Side-chain swaps in a minibinder against a Microbispora Wbl-type protein

The target is a 4Fe-4S Wbl-type domain-containing protein from Microbispora, and the sequence used here may be a single domain of it.

Target sequence: MPPELFFPLGYGREFARQIEEAKAVCRACPVYSRCRDYVLANPELAPEGIWAATTPKERRRLREQVALDEAAARLRERAEWEAAQAEAIRQGAQELPCRECGRVVGFWPGEGVLASHSAVEGQPPTVEPCPGGRRQPRLAVVSS

The site spans the target's N-terminal stretch around Pro3, Phe6 and Phe7, a loop running from Cys29 to Val31, the helix carrying Arg34, Cys35, Tyr38 and Val39, and loop residues including Leu45 and Trp51. The binder is a 65-residue minibinder that meets this surface with its second and third helices and the loop between them.

Starting binder: SIEEMRKEVERLAKKYKGSKAVREMANFFNENSDGIKELGAEGSKAARLLLAQIVFGMERIIKRL

Structure prediction before any mutation:
């Protein structure tokens, strides 16, 4: 079977049989999943042709969906982190993790700010001062 | 054969080492060839066709240089 099978001259209806035949060969490959992951992770690798049972348009669409899913996951993780801090404050926490440096530092409830601190554990606030010191912790904004 | 294809990929990658696209296709060949060997799938027709597709793709890139 010639390798030209995987490089149709177009992707319209007149090439549909060739495209489906190429896809069937891809799906039968023992390393199909490994190949697919590699191709999707490396967008400049194979700009044309049928690779891992996908057309160039399908690869673009899949990459776009993955990027959207990852962005949504990052927003959820941030909201969860901020909600956990808000709950700790409601329960009277005397220390909170700083989002800027990650250290657990004192929290001043009267002013609603983190204590001055170093980004480096075990150092006074004058050594590499963290920009999160004397600032309100970031909290999730609950809209519903 | 897979060994003959691997030697051709190495030759092309060396000859066209200034091309990022050729180097990336050679890496892609090696990743899949290694995976096929790990699975003991060197006898698979579909696996050999994948490797041949990569070599053909390298040749297409080279023609456009």
């Amino acid at each position: 079977m010639p390798p030209e099978l995987f490089f149709p001259l177009g992707y319209g209806r007149e090439f549909a049989r060739q495209i489906e035949e190429a896809k069937a060969v891809c799906r039968a490959c023992p390393v199909y999943s490994r190949c697919r992951d590699y191709v999707l992770a490396n967008p400049e690798l194979a700009p044309e042709g049928i690779w891992a049972a996908t057309t160039p348009k399908e690869r673009r669409r899949l990459r776009e969906q993955v990027a959207l899913d990852e962005a949504a996951a990052r927003l959820r993780e941030r909201a969860e982190w901020e909600a956990a801090q808000a709950e700790a404050i409601r329960q009277g926490a005397q220390e909170l993790p700083c989002r800027e440096c990650g250290r657990v530092v004192g929290f001043w409830p009267g002013e609603g700010v983190l204590a001055s601190h170093s980004a480096v554990e075990g150092q006074p606030p004058t050594v590499e001062p963290c920009p999160g010191g004397r600032r309100q912790p970031r909290l999730a904004v609950v809209s519903s | 054969s897979i060994e003959e294809m691997r030697k051709e990929v190495e030759r092309l990658a060396k000859k066209y080492k200034g091309s990022k696209a050729v180097r990336e296709m050679a890496n892609f060949f090696n990743e899949n060839s290694d995976g096929i060997k790990e699975l003991g799938a060197e006898g698979s027709k579909a696996a050999r066709l994948l490797l041949a597709q990569i070599v053909f793709g390298m040749e297409r890139i080279i023609k456009r240089l």

All structures and changes in binding described here are computed by a model, and none is measured. Each variant carries one swap in the binder and is compared with the parent, meaning the best design up to that point.

If Ile54→Tyr is tested, it is expected to come out far behind the parent. Ile54, on the binder's third helix, rests against the target's Trp51. Tyrosine keeps that contact and reaches on to the target's Cys35 and Tyr38, but the binder's Phe28 loses the target's Cys35 and Val39, and its Met25 loses the target's Leu45. The larger ring seems to intrude on space that Phe28 already fills, gaining contacts at its neighbours' expense. Ile54 stays.

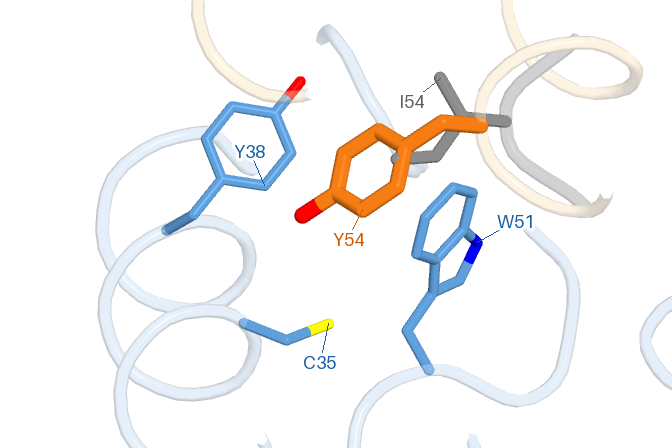
Ile54→Tyr beside the target's Cys35, Tyr38 and Trp51, with the old side chain gray, the new one orange and target residues blue, as in all the close-ups. Throughout, dashed lines are the polar contacts of just the one model drawn; the discussion ignores those that don't recur across predictions.

The complex between the target and the Leu50→Ala variant is predicted to be far weaker than the parent's. Leu50, also on the third helix, lies against the target's Cys29 and Cys35, whereas alanine reaches only Cys29. Other binder residues let go too: Ser44 of the target's Pro30, Ile54 of its Trp51, and Arg64 of a salt bridge to its Glu48. Removing most of a central nonpolar side chain probably leaves a cavity and changes how the whole helix sits. The leucine is retained.

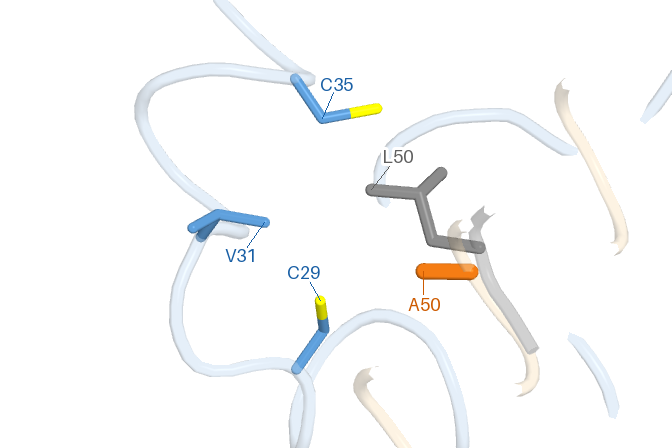
Leu50→Ala with the target's Cys29, Val31 and Cys35.

With Glu38→Asn, the binder is predicted to hold the target less avidly. Glu38, on the binder's second helix, forms a salt bridge with the target's Arg34. Asparagine is shorter and neutral, and it makes no lasting contact with the target. The lost charge pair is the simplest explanation, so the parent keeps its glutamate.

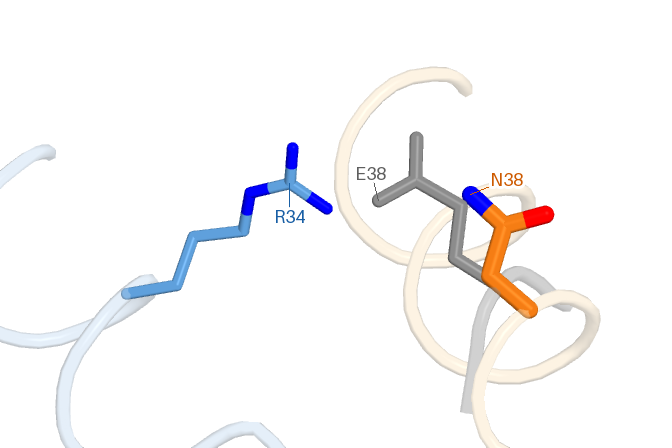
Glu38→Asn with the target's Arg34.

For the Gln53→Asn variant, the computed strength of binding shrinks sharply. Gln53 projects from the binder's third helix among the target's Phe6, Phe7 and Trp51, and it hydrogen-bonds to the backbone of the target's Ile50. Asparagine offers the same amide on a chain one carbon shorter. It still touches Phe6 and Trp51 but loses both Phe7 and the hydrogen bond, which suggests that the amide needs glutamine's reach. The swap is dropped.

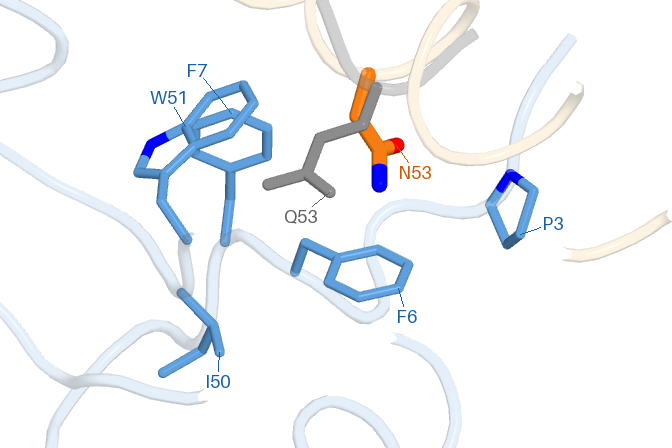
Gln53→Asn among the target's Pro3, Phe6, Phe7, Ile50 and Trp51.

With Phe28→Tyr in place, the model has the binder engaging the target far worse. Phe28, on the second helix, sits in a largely nonpolar pocket made by the target's Cys35, Tyr38, Val39, Leu45 and Trp51. Tyrosine adds only a hydroxyl, yet it loses touch with Val39 and Leu45. A likely reading is that the pocket has neither room nor a hydrogen-bonding partner for that group, so the ring shifts. Phenylalanine remains.

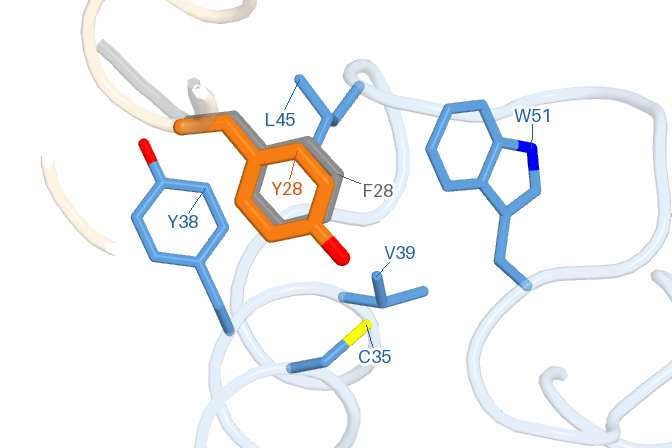
Phe28→Tyr with the target's Cys35, Tyr38, Val39, Leu45 and Trp51.

Leu39→Ile is predicted to come out about level with the parent. Leu39, on the binder's second helix, leans on the target's Pro30, and isoleucine does the same with an equal volume of hydrocarbon. The binder's Glu24 also comes near the target's Glu44, a meeting of like charges with no evident net cost. This position appears to accept either branching pattern, and with nothing gained the parent keeps Leu39.

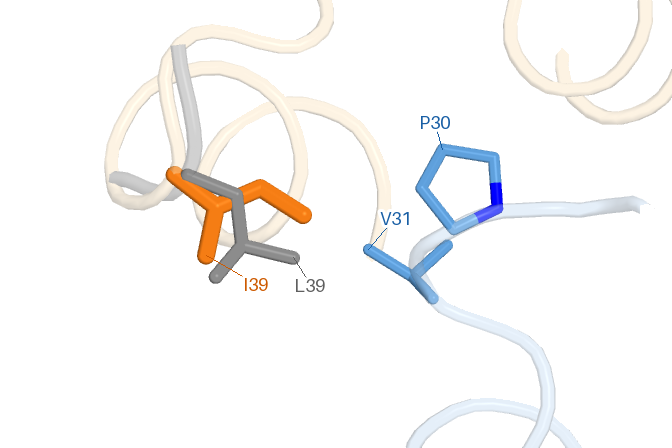
Leu39→Ile beside the target's Pro30 and Val31.

The modelled complex with the Gln53→Lys variant is less tight than the parent's. Lysine preserves glutamine's contacts with the target's Phe6, Phe7 and Trp51, and even the hydrogen bond to the backbone of Ile50, so those contacts do not explain the result. The binder's Glu24 again approaches the target's Glu44, but that also happens in the neutral Leu39→Ile variant. One possibility is that a full positive charge is costly to shield from water among aromatic rings. Gln53 is kept.

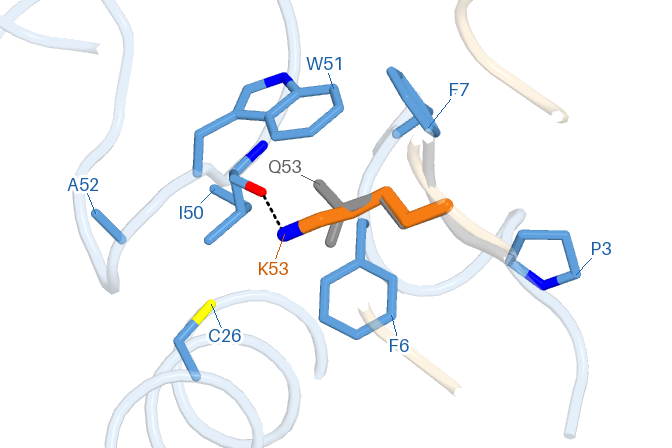
Gln53→Lys with the target's Pro3, Phe6, Phe7, Cys26, Ile50, Trp51 and Ala52.

With Phe56→Tyr, the binder is expected to bind the target more avidly. Phe56, on the third helix, covers the target's Pro3, Glu4 and Phe7, and tyrosine covers the same residues. No new hydrogen bond appears, so the contacts leave the gain unexplained. The hydroxyl may suit a partly exposed position near the charged Glu4, while the ring goes on meeting proline and phenylalanine. This variant becomes the parent, and Tyr56 is carried forward.

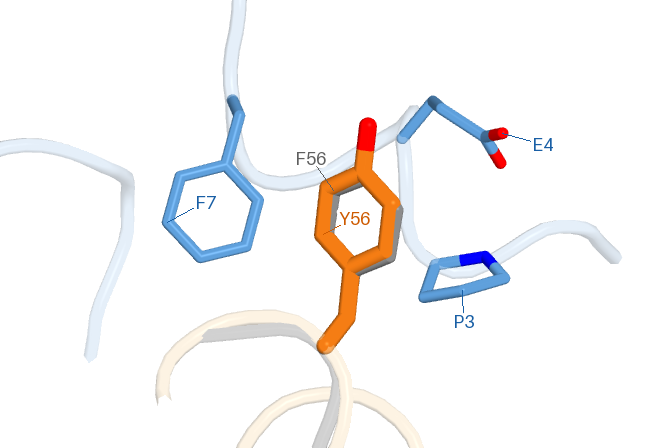
Phe56→Tyr against the target's Pro3, Glu4 and Phe7.

For the Leu39→Phe variant, predicted binding falls steeply below that of the new parent. Phenylalanine touches the target's Pro30 just as leucine does, and the contacts show no loss to account for the drop. Since isoleucine is tolerated here, size and shape are the likely issue: a broad, rigid ring may fit poorly where the binder's second helix meets the target's loop. Leu39 stays.

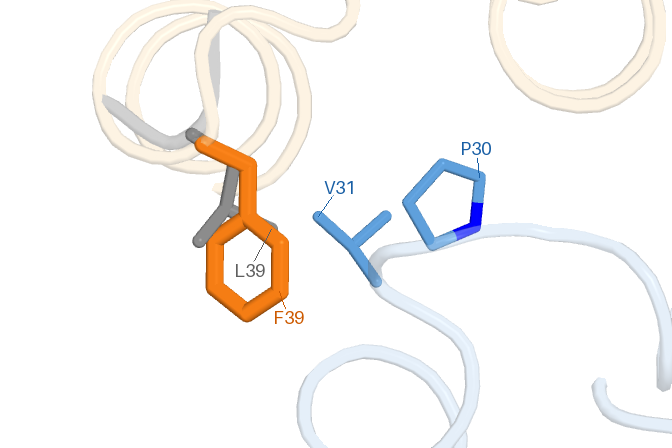
Leu39→Phe beside the target's Pro30 and Val31.

With Glu24→Asp in place, the binder is computed to bind about as well as the parent. Glu24 lies on the second helix at the margin of the interface, only grazing the target's Leu45. Aspartate keeps the negative charge and brushes the target's Tyr38 and Leu45. Neither side chain is much engaged, which probably explains why the shortening matters so little. The swap is not adopted.

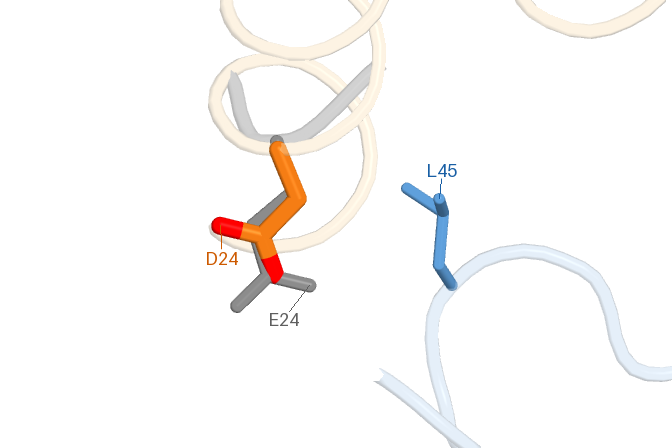
Glu24→Asp near the target's Leu45.

If Arg60→Asp is tested, the prediction is that it trails the parent by a wide margin. Arg60, on the binder's third helix, lies along the target's Phe7 and forms a salt bridge with its Glu48. Aspartate sustains neither interaction and brings a negative charge toward an acidic residue. The rest of the interface shifts as well: the binder's Met25 loses the target's Trp51, and Phe28 loses its Leu45. New contacts from the binder's Glu24, Asn32 and Leu49 to the target's Leu45, Val31 and Phe6, respectively, evidently do not compensate. Length and charge change together, so either could be responsible. Arginine is retained.

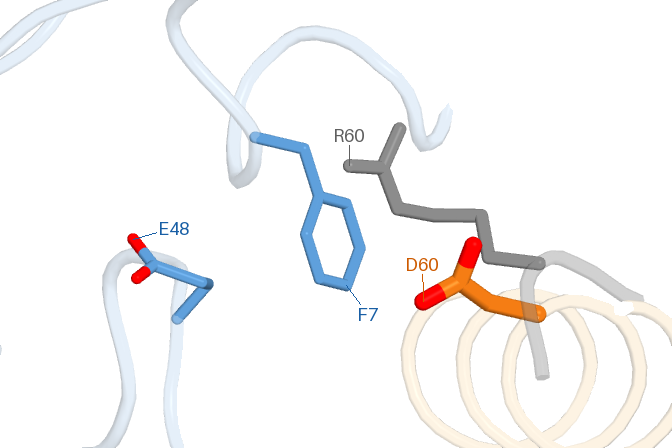
Arg60→Asp with the target's Phe7 and Glu48.

The Phe28→Leu variant is predicted to form a weaker complex than the parent. Leucine still meets the target's Tyr38, Val39, Leu45 and Trp51 but no longer reaches Cys35. Nearby, the binder's Glu24 gains a hydrogen bond to the target's Tyr38, and its Asn32 settles against the target's Val31. Leucine seems to have suitable chemistry but too little bulk to fill the pocket, a milder fault than tyrosine's added hydroxyl. Phe28 stays in the parent.

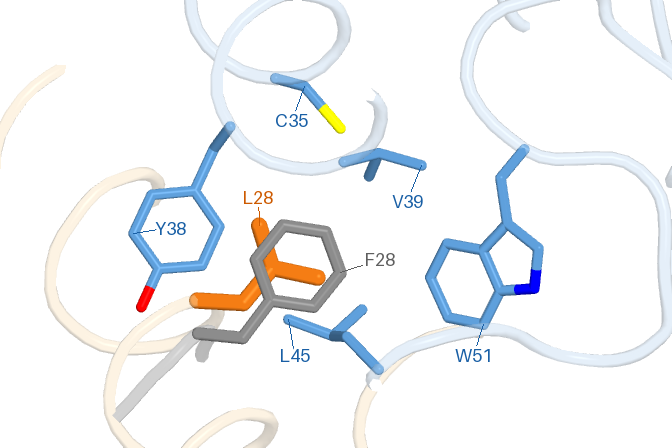
Phe28→Leu with the target's Cys35, Tyr38, Val39, Leu45 and Trp51.

With Glu24→Pro, the binder is expected to bind far less avidly. Glutamate has only a glancing contact with the target's Leu45, yet with proline the model cannot place the binder reliably, so there are no new contacts to interpret. Because aspartate is tolerated, the cause plausibly lies in the backbone. Proline lacks the amide hydrogen used in helical bonding and may distort the second helix just ahead of the binder's Met25 and Phe28. The swap is discarded.

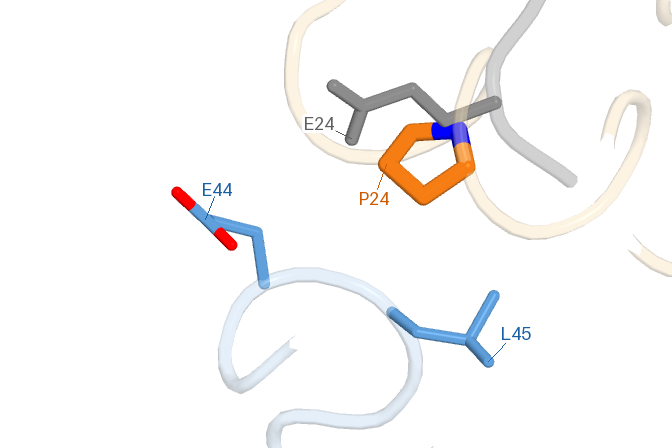
Glu24→Pro with the target's Glu44 and Leu45.

For the Tyr56→Ala variant, the modelled strength of binding declines. Alanine remains in touch with the target's Pro3 and Phe7 but loses Glu4, and its methyl group can cover much less surface than a ring. The binder's Asn32 and Leu49 pick up the target's Val31 and Phe6, respectively, without making up the difference. The result suggests that aromatic bulk is useful over the target's N-terminal helix, and Tyr56 is kept.

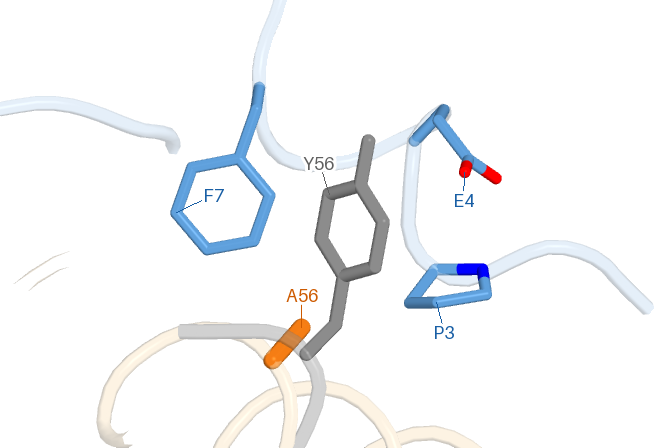
Tyr56→Ala against the target's Pro3, Glu4 and Phe7.

With Phe28→Asp in place, predicted binding is far worse. The model finds no trustworthy arrangement of the complex, so the fate of individual contacts is unknown. The swap removes the ring that fills the pocket between the target's Cys35, Tyr38, Val39, Leu45 and Trp51 and substitutes a small, charged group that is costly to bury. Together with the tyrosine and leucine results, this points to a pocket that needs both bulk and a nonpolar occupant. Phe28 is retained.

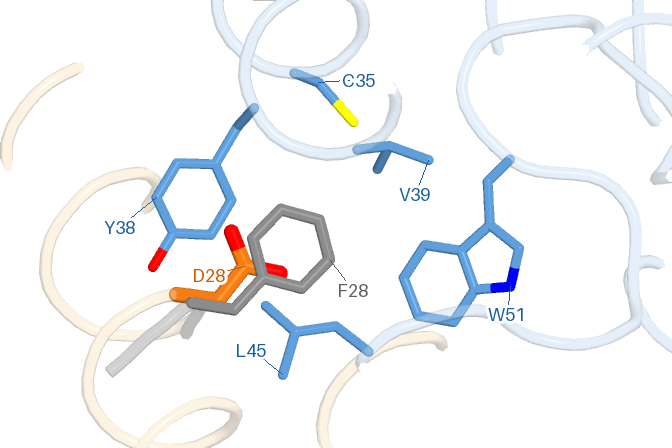
Phe28→Asp with the target's Cys35, Tyr38, Val39, Leu45 and Trp51.

Asn32→Met is expected to come out ahead of the parent. Asn32, one turn along the second helix from Phe28, only skims the target's Val31 and Cys35. Methionine extends to lie against the target's Arg34, Cys35 and Tyr38. Its long, flexible, nonpolar side chain probably fills space that asparagine leaves open, and unlike tyrosine at binder position 54 it reaches Cys35 and Tyr38 without displacing Phe28. This variant becomes the parent, carrying both Met32 and Tyr56.

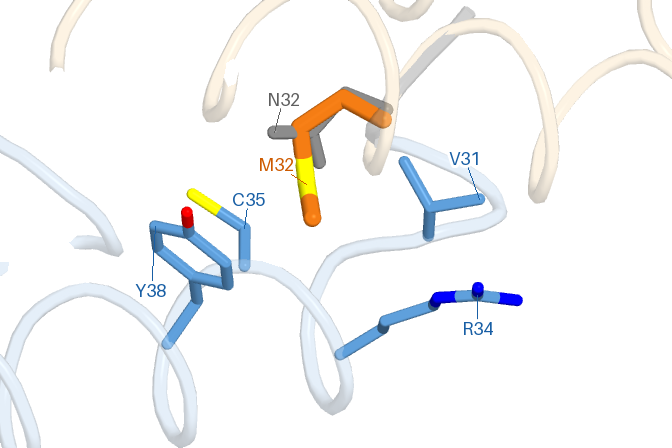
Asn32→Met with the target's Val31, Arg34, Cys35 and Tyr38.

The complex between the target and the Gln53→Met variant is computed to be less tight than the parent's. Methionine has roughly glutamine's length and keeps the target's Phe6 and Trp51, but it loses Phe7 and the hydrogen bond to the backbone of Ile50. The binder's Arg64 gains a salt bridge to the target's Glu48, which is not enough to offset this. Taken with asparagine and lysine, the result suggests that the position needs reach, a hydrogen-bond donor and no net charge. Gln53 stays.

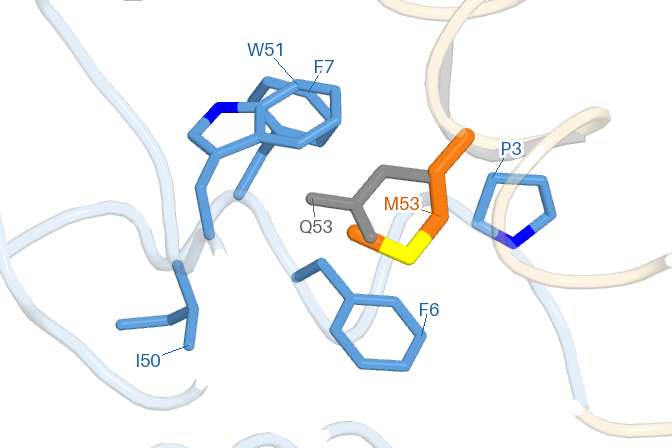
Gln53→Met among the target's Pro3, Phe6, Phe7, Ile50 and Trp51.

The best design overall is the starting binder with Asn32→Met and Phe56→Tyr. It is predicted to bind far better than the start, and its interface is modelled with confidence.

Final binder: SIEEMRKEVERLAKKYKGSKAVREMANFFNEMSDGIKELGAEGSKAARLLLAQIVYGMERIIKRL

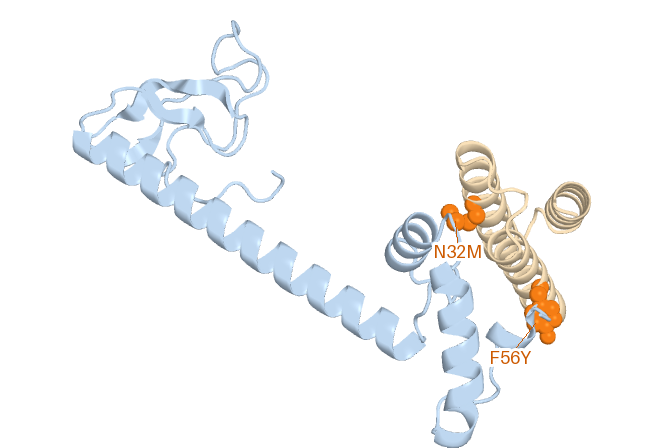
The whole final complex, with the target pale blue, the binder pale orange and the side chains that differ from the start, Met32 and Tyr56, as orange spheres.

The predictions favor a binder with a closely fitted nonpolar centre. Binder position 28 does best with phenylalanine in the pocket around the target's Cys35, Tyr38 and Trp51, supported by leucine at 50 against the target's Cys29 and Cys35, isoleucine at 54 against its Trp51, and methionine at 32 along its Arg34, Cys35 and Tyr38. Binder position 53 favors glutamine, a neutral donor long enough to reach the backbone of the target's Ile50. Position 56 favors an aromatic ring over the target's Pro3, Glu4 and Phe7, with tyrosine preferred, and position 39 takes leucine or isoleucine against the target's Pro30.

Around this centre, the predictions favor glutamate at binder position 38, facing the target's Arg34, and arginine at 60. In the final model Arg60 keeps its contact with the target's Phe7 but not its salt bridge to Glu48, so its reach may matter as well as its charge. Binder position 24 accepts either acidic residue. The changes to avoid, on these predictions, are bulky rings at binder positions 39 and 54, a polar or smaller side chain at 28, alanine at 50 or 56, a shorter, charged or nonpolar replacement at 53, loss of the charge at 38, aspartate at 60, and proline at 24.